Mutating a nanobody against a C-methyltransferase domain

The target is a C-methyltransferase domain-containing protein, with this sequence: MKPSIYSTFGRNVRRAKAELSEFITDQIKNGKTVYVYGASTRGNTILQYCRLDHRLIKKATDANPEKWGLRTPGTEIPIVSKEEARRDNPDFFLVLPHHFLKEITREEEKYLESGGKFIVPLPRFQVLETN

The starting nanobody, numbered sequentially along its chain, is: QVQLQESGGGLVQAGGSLRLSCAASAAKSRVKGMGWYRQAPGKERAAAAAAAAEKRRLAADSVKGRFTISRDNAKNTVYLQMNSLKPEDTAVYYCAAGDDSPGGQTYWGQGTQVTVSS

The predicted pose of the binder on its target:
């Protein structure tokens, strides 16, 4: 027996969908900006399932230079460098690769210290900021 | 921990050719995308060509048909063959490499000057 990682992932995404979609839509309505952090296969699945597309989220960042200038599949969010995303200084980064949250927090320490925030949808929805 | 070593830049007459090389050290299986970018004075870096570890090759429209990118995956080395060079190709050419892991990093070389005289 094993807890299926497919069923665990699916349950976590379903649990987070309403909270994530509602939070992001409300922030956009209030004039805040949200960029995607990490354009991975699992991340794209979350975007598609939650219907978070280019109308709501204006850029996605990725470290792989081959992806810059492309768009996220199905959601059509332009993919840009981390340097460009930092210069734009969005109110939130939506951190889709949550298993790497510790490394991302360290790398984006200055963004967080300046008032930026992370939205972390998995395993449970949360918003992170520096105290 | 990835260092990029660029070589092959210099001065060349219009119509000429140059071949740039960029070797990535210590970045074995984690380096997925490598490419060449150029920066003219007062502008942001722009893609000159990009190659994946696998099989994709992309070229900017302004250099399409003139620049060819290739990669030696065993050496983590990417090459840029630049033919039919024009004065507007004058720029600092940067090698970039990135891993494909979520939360990965982008690494940049120091740049190599390419100057095309008329």
């Amino acid at each position: 027996m094993k807890p299926s990682i497919y069923s665990t992932f699916g349950r976590n995404v379903r649990r987070a969908k309403a909270e994530l979609s509602e939070f992001i839509t409300d922030q956009i309505k209030n004039g805040k900006t949200v960029y995607v952090y990490g354009a991975s296969t699992r991340g794209n699945t979350i975007l598609q399932y939650c219907r978070l597309d280019h109308r709501l989220i204006k850029k996605a960042t990725d470290a792989n230079p081959e992806k810059w200038g492309l768009r996220t599949p199905g959601t059509e969010i332009p993919i840009v460098s981390k340097e460009e995303a930092r210069r734009d200084n969005p109110d939130f980064f939506l951190v889709l690769p949550h298993h790497f949250l510790k490394e991302i927090t360290r790398e984006e320490e200055k963004y967080l210290e300046s008032g930026g925030k992370f939205i972390v949808p998995l395993p449970r929805f949360q918003v992170l900021e520096t105290n | 921990q990835v260092q990029l070593q660029e070589s092959g830049g210099g001065l060349v007459q219009a119509g000429g050719s140059l071949r740039l090389s960029c070797a990535a050290s210590a970045a074995k299986s984690r380096v997925k995308g490598m490419g060449w970018y150029r920066q003219a004075p007062g502008k942001e870096r722009a893609a000159a060509a990009a190659a994946a570890a696998e099989k994709r090759r992309l070229a900017a429209d302004s250099v399409k048909g003139r620049f060819t990118i290739s990669r030696d995956n065993a050496k983590n080395t990417v090459y840029l063959q630049m033919n039919s060079l024009k004065p507007e190709d004058t720029a600092v050419y940067y090698c970039a490499a990135g891993d494909d892991s979520p939360g990965g990093q982008t690494y940049w070389g120091q740049g190599t000057q390419v100057t095309v005289s008329s």

All structures and binding effects here are computed rather than measured, and they may be mistaken.

The first candidate makes two mutations in the binder's CDR3, D100Q and P102Y. Asp100 forms a salt bridge with target Lys67, though it also lies near the like-charged target Asp62, and Pro102 rests against target Pro97 and Phe100. The pair is predicted to be harmful, so the starting design remains the current lead. No reliable pose emerges. Losing the charge or the rigid proline ring could be responsible.

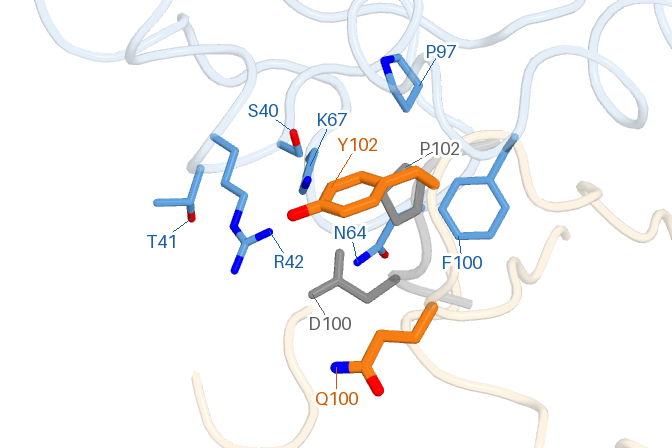
D100Q and P102Y near target Lys67, Pro97 and Phe100, with old side chains gray, new ones orange and target residues blue. Throughout, dashed lines are the polar contacts of just the one model drawn; some don't hold up in repeat predictions, and the text doesn't count them.

Next come G33Q in CDR1 and G98S in CDR3. Both binder glycines graze target Asn64 and Pro65, and Gly98 also grazes target Ala63. Together the mutations are predicted to be very harmful. The complex cannot be modelled with confidence. Glycine permits close approaches and unusual backbone angles, and either site may depend on that.

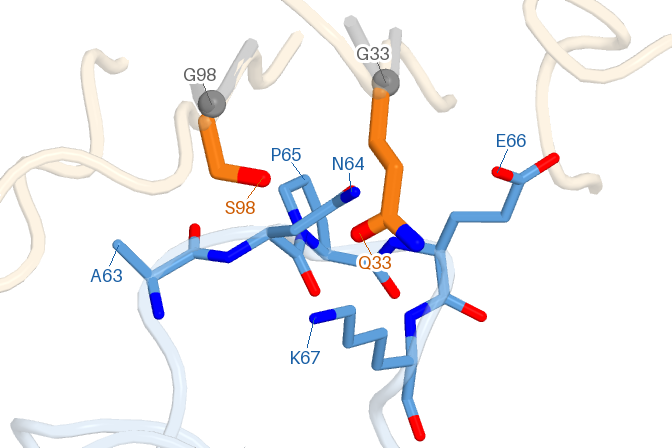
G33Q and G98S, laid onto the current lead's pose, beside target Ala63, Asn64 and Pro65.

Another candidate combines R56A with G98L. Binder Arg56, in CDR2, makes only light contact with target Glu66, as Gly98 does with target Ala63 to Pro65. Again the change is predicted to be very harmful, and no dependable pose is found. Leucine may fit poorly, or removing a positive charge near a glutamate may be costly.

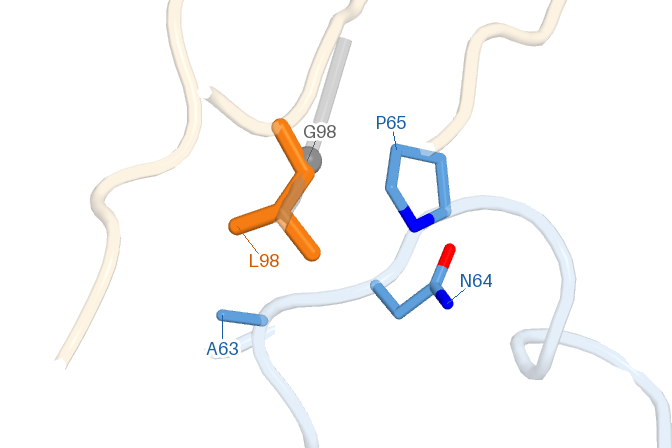
G98L beside target Ala63, Asn64 and Pro65.

G98M and G103N replace two CDR3 glycines, the first near target Ala63 to Pro65 and the second brushing target Lys82, Pro97, Ile104 and Glu107. This combination is predicted to be harmless but no improvement, and it is not kept. In a shifted pose, binder Met98 lies against target Ala63 and Asn64, binder Asn103 hydrogen-bonds to target Lys82 and Glu107, and binder Gln105 also bonds to that glutamate. Position 98 can therefore hold a flexible side chain, at least in this pairing. The new bonds may merely repay the cost of stripping water from polar groups.

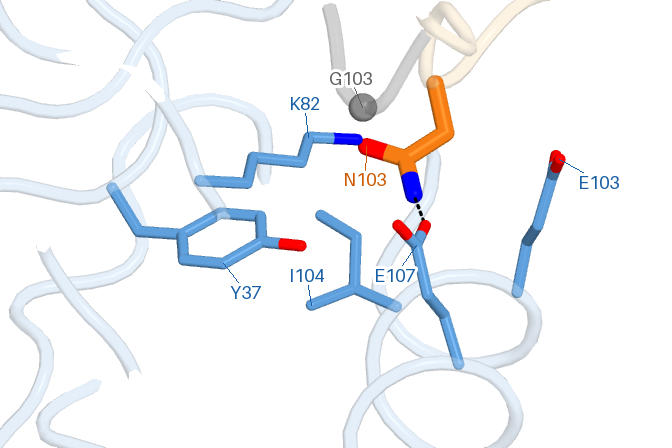
G103N near target Lys82, Glu103, Ile104 and Glu107.

The single mutation D100W replaces the binder aspartate that pairs with target Lys67. It is predicted to be highly harmful, and it leaves no trustworthy pose. Both candidates that remove this charge fare poorly, which suggests that the attraction to the lysine outweighs the repulsion from target Asp62. Tryptophan's bulk may add to the damage.

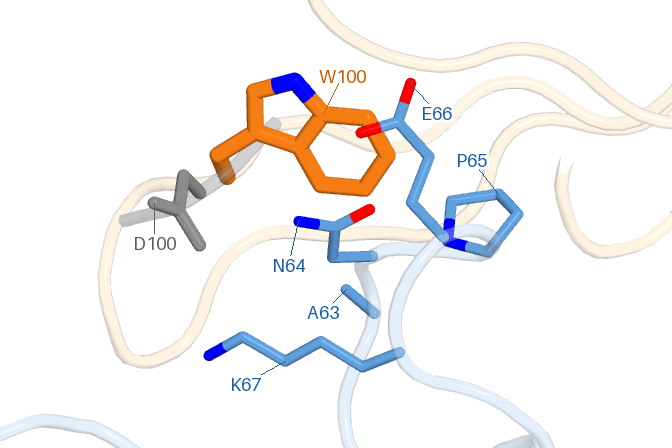
D100W beside target residues Ala63 to Lys67.

D99V and T106R both fall in CDR3. Binder Asp99 only skims target Ala63 and Asn64, whereas Thr106 hydrogen-bonds to the backbone of target Ala63 and sits against target Trp68. The result is predicted to be very harmful, with no confident placement of the binder. A long, charged arginine is an unlikely substitute for a compact hydroxyl side chain, although valine could share the blame.

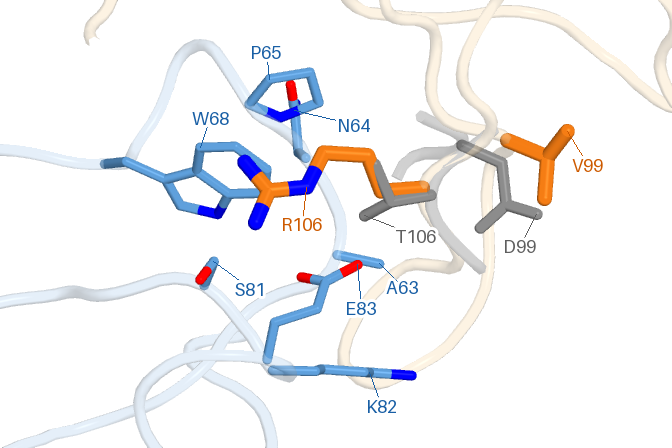
T106R and D99V, laid onto the current lead's pose, near target Ala63, Asn64 and Trp68.

G98I changes only the binder glycine beside target Ala63, Asn64 and Pro65. On its own it is predicted to be very harmful, and the pose becomes uncertain. Since methionine was accepted here alongside G103N, size may matter less than shape. Isoleucine branches right next to the backbone and has fewer ways to avoid its neighbors.

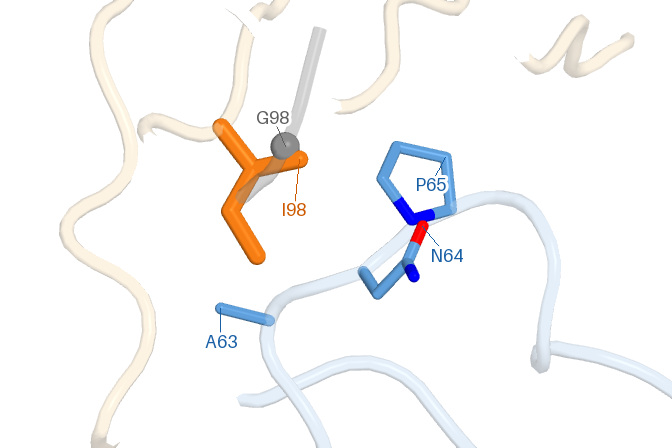
G98I next to target Ala63, Asn64 and Pro65.

In CDR1, G33H puts a ring in place of the glycine that grazes target Asn64 and Pro65. This too is predicted to be very harmful. No reliable complex results, and as with the earlier glutamine, the likely explanation is too little room.

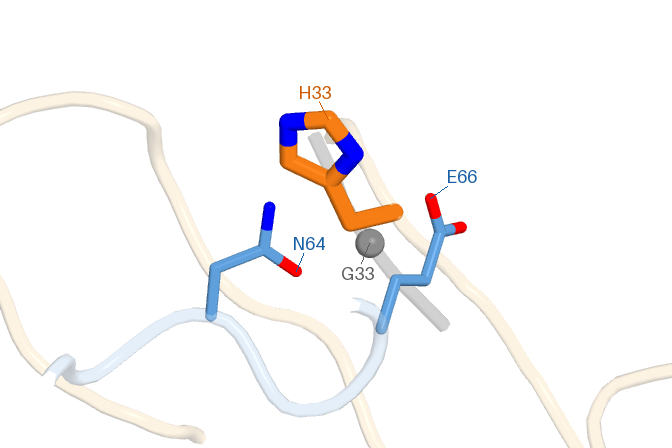
G33H near target Asn64 and Glu66.

The next candidate carries G35A in CDR1 and K55L in CDR2. Neither original binder residue has a consistent contact with the target. The pair is predicted to be helpful and becomes the current lead. The new methyl group of Ala35 meets target Pro65, while Leu55 makes no lasting contact. As the pose shifts, the backbone of binder Met34 hydrogen-bonds to target Glu66 and binder Gln105 bonds to target Glu107. Binder Tyr37 and Trp108 lose their hydrogen bonds to the target's Pro65 backbone and Glu83, respectively. Filling a small gap beside the nonpolar proline ring is a plausible source of the gain, but an indirect effect of Leu55 is possible.

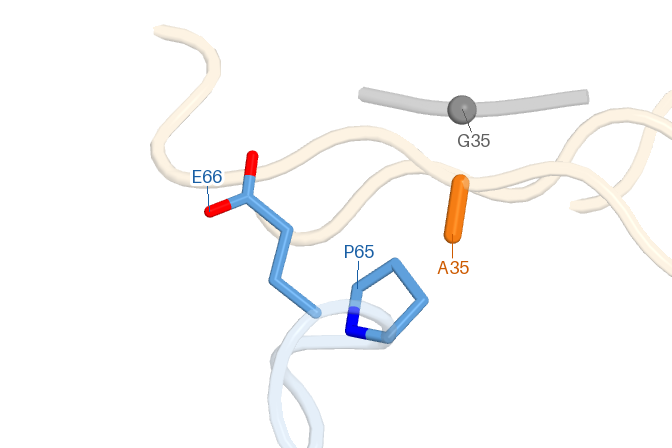
G35A beside target Pro65 and Glu66.

K32I and Q105N are then tried on this lead. Binder Lys32 lightly touches target Asn64 and Glu66, and Gln105 holds the hydrogen bond to target Glu107. The mutations are predicted to be harmless, without any gain, so the lead stands. Ile32 just brushes target Asn64, and the shorter Asn105 no longer bonds to the glutamate. That bond appears dispensable, unless the isoleucine compensates for it.

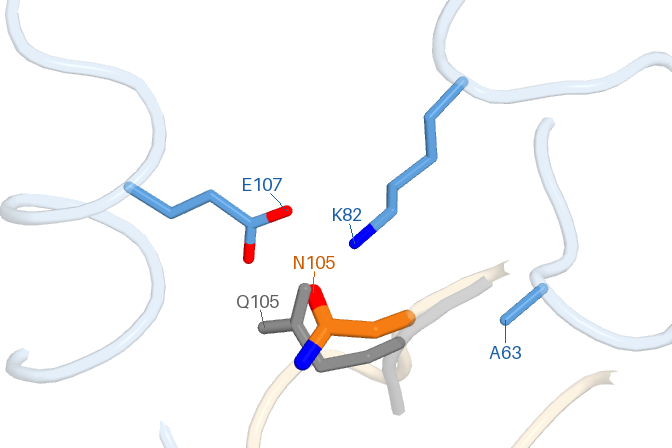
Q105N near target Ala63, Lys82 and Glu107.

A35G with Q105N removes the binder methyl group against target Pro65 and again shortens the glutamine that reaches target Glu107. This version is predicted to be harmful. Gly35 has no lasting contact and Asn105 only faint ones, although binder Trp108 regains its bond to target Glu83. Because Q105N was tolerated in the previous pairing, the missing methyl group is the likelier cause.

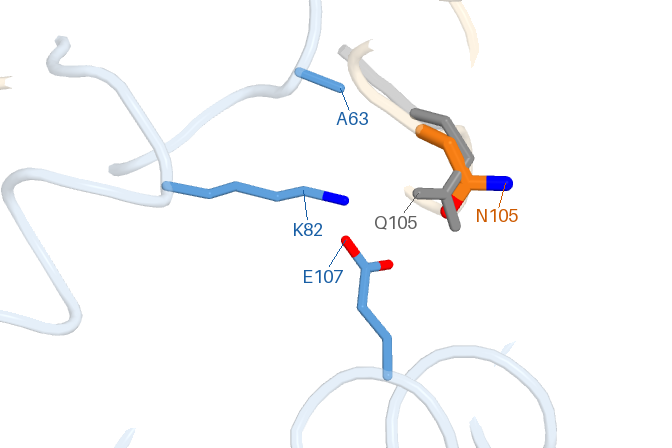
Q105N with target Ala63, Lys82 and Glu107.

G33S adds a small polar side chain where the binder glycine now skims target Asn64, Pro65 and Glu66. Even this modest change is predicted to be very harmful. Ser33 does hydrogen-bond to target Asn64 and contact target Glu66, and binder Tyr37 reaches target Trp68. However, the pose moves, breaking the salt bridge from binder Arg71 to target Glu66 and the bond from binder Gln105 to target Glu107. The serine seems to gain local contacts by displacing the rest of the interface.

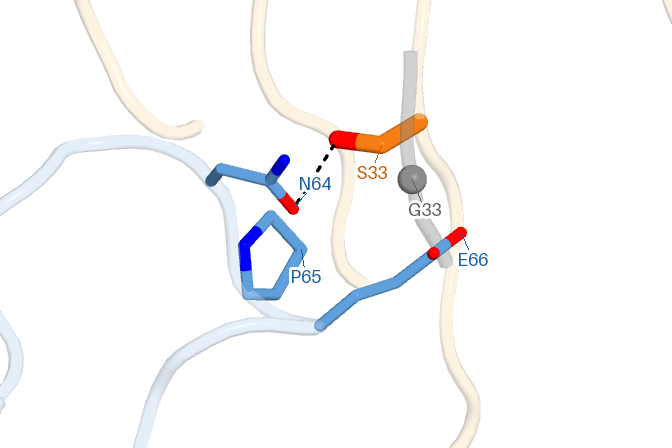
G33S against target Asn64, Pro65 and Glu66.

G33F offers the same target stretch, Asn64 to Glu66, an aromatic ring instead of the glycine's light touch. It is predicted to be severely harmful and yields no credible pose. Small, large, polar and nonpolar replacements have all fared badly, which points to a need for glycine itself at binder position 33.

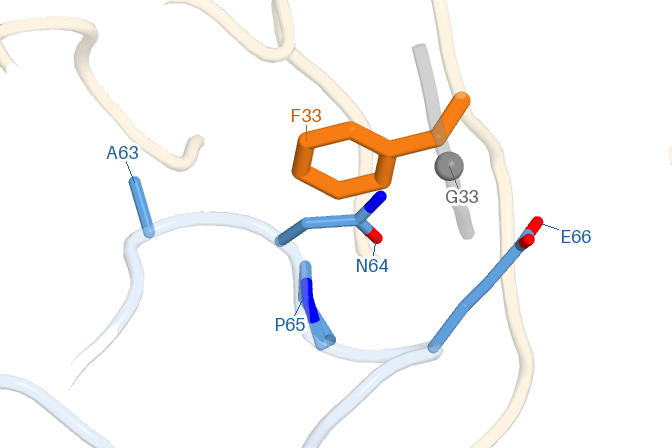
G33F near target residues Ala63 to Glu66.

M34H and A35K alter adjacent CDR1 residues. Met34 bonds to target Glu66 through its backbone, and Ala35 sits against target Pro65. The double mutation is predicted to be very harmful, and the binder cannot be placed reliably. Lysine probably overfills a nonpolar space suited to a methyl group. Histidine may also disturb the fold, since position 34 usually points into a nanobody's core.

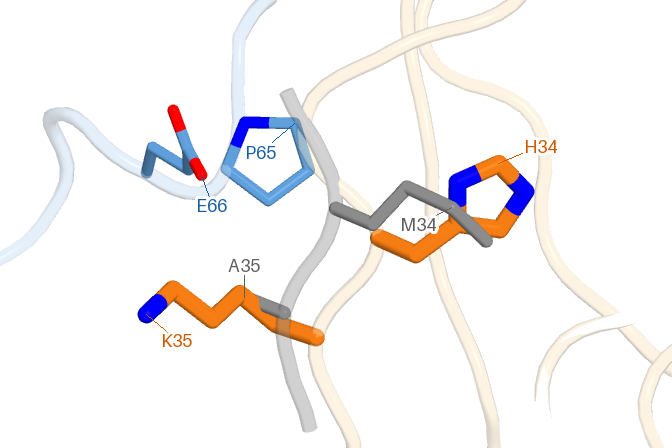
M34H and A35K beside target Pro65 and Glu66.

G103I targets a CDR3 glycine that, in the current lead, hydrogen-bonds to target Lys82 through its backbone. The mutation is predicted to be helpful and is carried forward. Ile103 keeps that bond and adds side-chain contacts with target Phe100, Glu103, Ile104 and Glu107. The pose adjusts, letting binder Tyr37 bond to the backbone of target Pro65 again and touch target Trp68. Covering the hydrophobic phenylalanine and isoleucine probably explains the gain, which the polar asparagine tried here alongside G98M did not deliver.

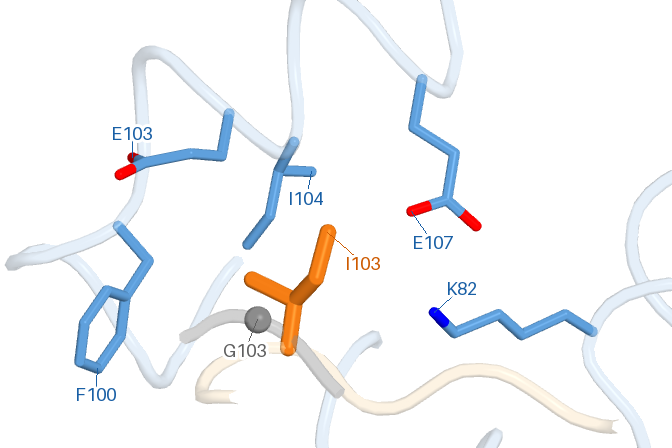
G103I among target Lys82, Phe100, Glu103, Ile104 and Glu107.

I103G and Q105S together remove the binder side chain covering target Phe100 and Ile104 and shorten the one bonded to target Glu107. The candidate is predicted to be harmful and is set aside. Gly103 retains only glancing contacts, and Ser105 makes no hydrogen bond to the glutamate. The loss fits the value of Ile103, though the serine may contribute.

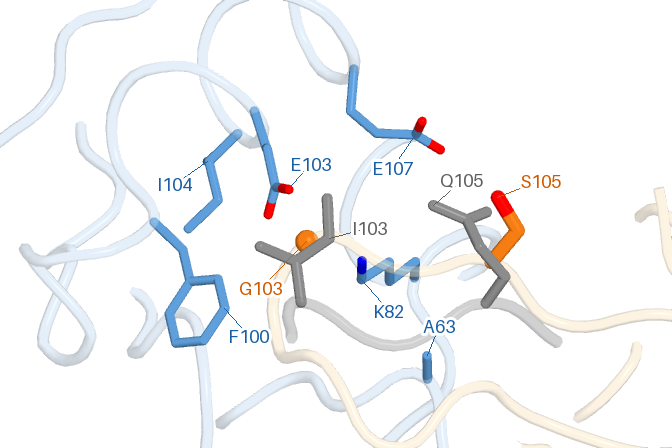
I103G and Q105S near target Lys82, Phe100, Ile104 and Glu107.

Another candidate pairs A35G with T106S. Binder Ala35 contacts target Pro65, while Thr106 bonds to the backbone of target Ala63 and leans on target Trp68. Trimming a methyl group from each is predicted to be harmful. Ser106 preserves both of threonine's interactions, and binder Ala96 gains contact with target Trp68, but Gly35 loses touch with the proline. Both candidates that restore this glycine fall behind, strengthening the case for alanine.

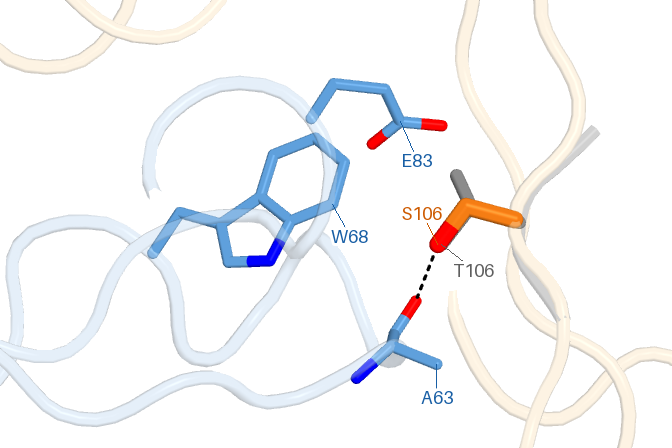
T106S near target Ala63, Trp68 and Glu83.

S29V in CDR1 and L58P in CDR2 change binder residues that have no regular contact with the target. They are predicted to be helpful, and the candidate becomes the current lead. Neither new residue makes a steady contact either, but the pose shifts toward the binder's framework. There Glu44 forms a salt bridge with target Arg87, Ala46 rests against the same arginine, and Ala49 meets target Trp68. Binder Tyr37 loses its contacts with target Pro65 and Trp68, and Ile103 loses its backbone bond to target Lys82. Direct contacts do not explain how the mutations act; they may change the shape or stiffness of the loops.

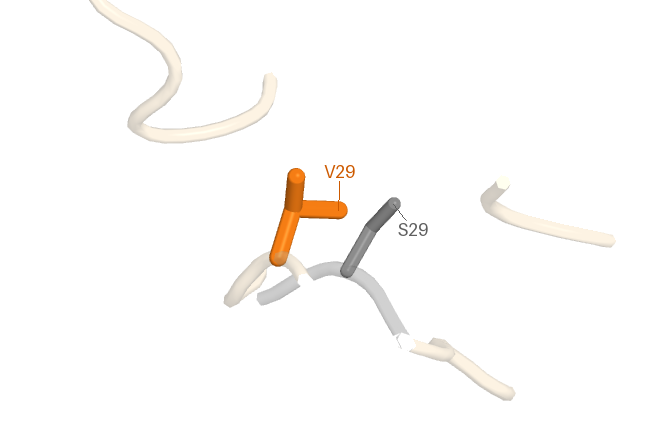
S29V, with no target residue close enough to be drawn.

This candidate is the best overall. It carries S29V, G35A, K55L, L58P and G103I, has a confidently modelled interface, and is predicted to bind much better than the starting design. Its sequence is: QVQLQESGGGLVQAGGSLRLSCAASAAKVRVKGMAWYRQAPGKERAAAAAAAAELRRPAADSVKGRFTISRDNAKNTVYLQMNSLKPEDTAVYYCAAGDDSPIGQTYWGQGTQVTVSS

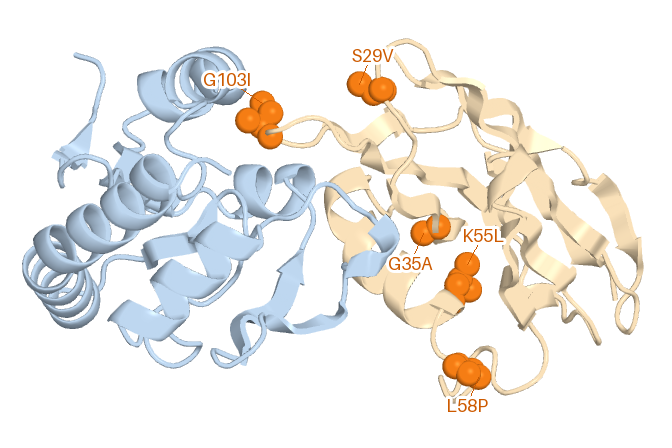
The whole final complex, with the target pale blue, the binder pale orange and side chains that differ from the start as orange spheres.

For this target, the predictions favor a close fit of small residues around its Ala63 to Trp68 segment. Binder position 33 is best left as glycine, and position 35 suits an alanine against target Pro65. Binder Ala49, Ala96, Thr106 and Trp108 surround target Trp68, with the threonine's hydroxyl bonding to the backbone of target Ala63. At the separate patch formed by target Phe100 and Ile104, the predictions favor hydrophobic cover from binder Pro102 and an isoleucine at position 103.

Polar partners complete the modelled interface. Binder Arg71 and the Met34 backbone engage target Glu66, and binder Arg56 bonds to the backbone of target Pro65 and Trp68. Binder Glu44 pairs with target Arg87, binder Trp108 with target Glu83, and the backbone of binder Gly104 with target Lys82. The bond from binder Gln105 to target Glu107 appears less important.

The predictions disfavor any tested side chain at binder position 33, isoleucine at 98 and tryptophan in place of Asp100. With less certainty, because these came in pairs, they also disfavor glycine or lysine at 35 and arginine at 106. Overall, they reward nonpolar groups added where the target leaves room, and give little for extra hydrogen bonds that disturb the existing fit.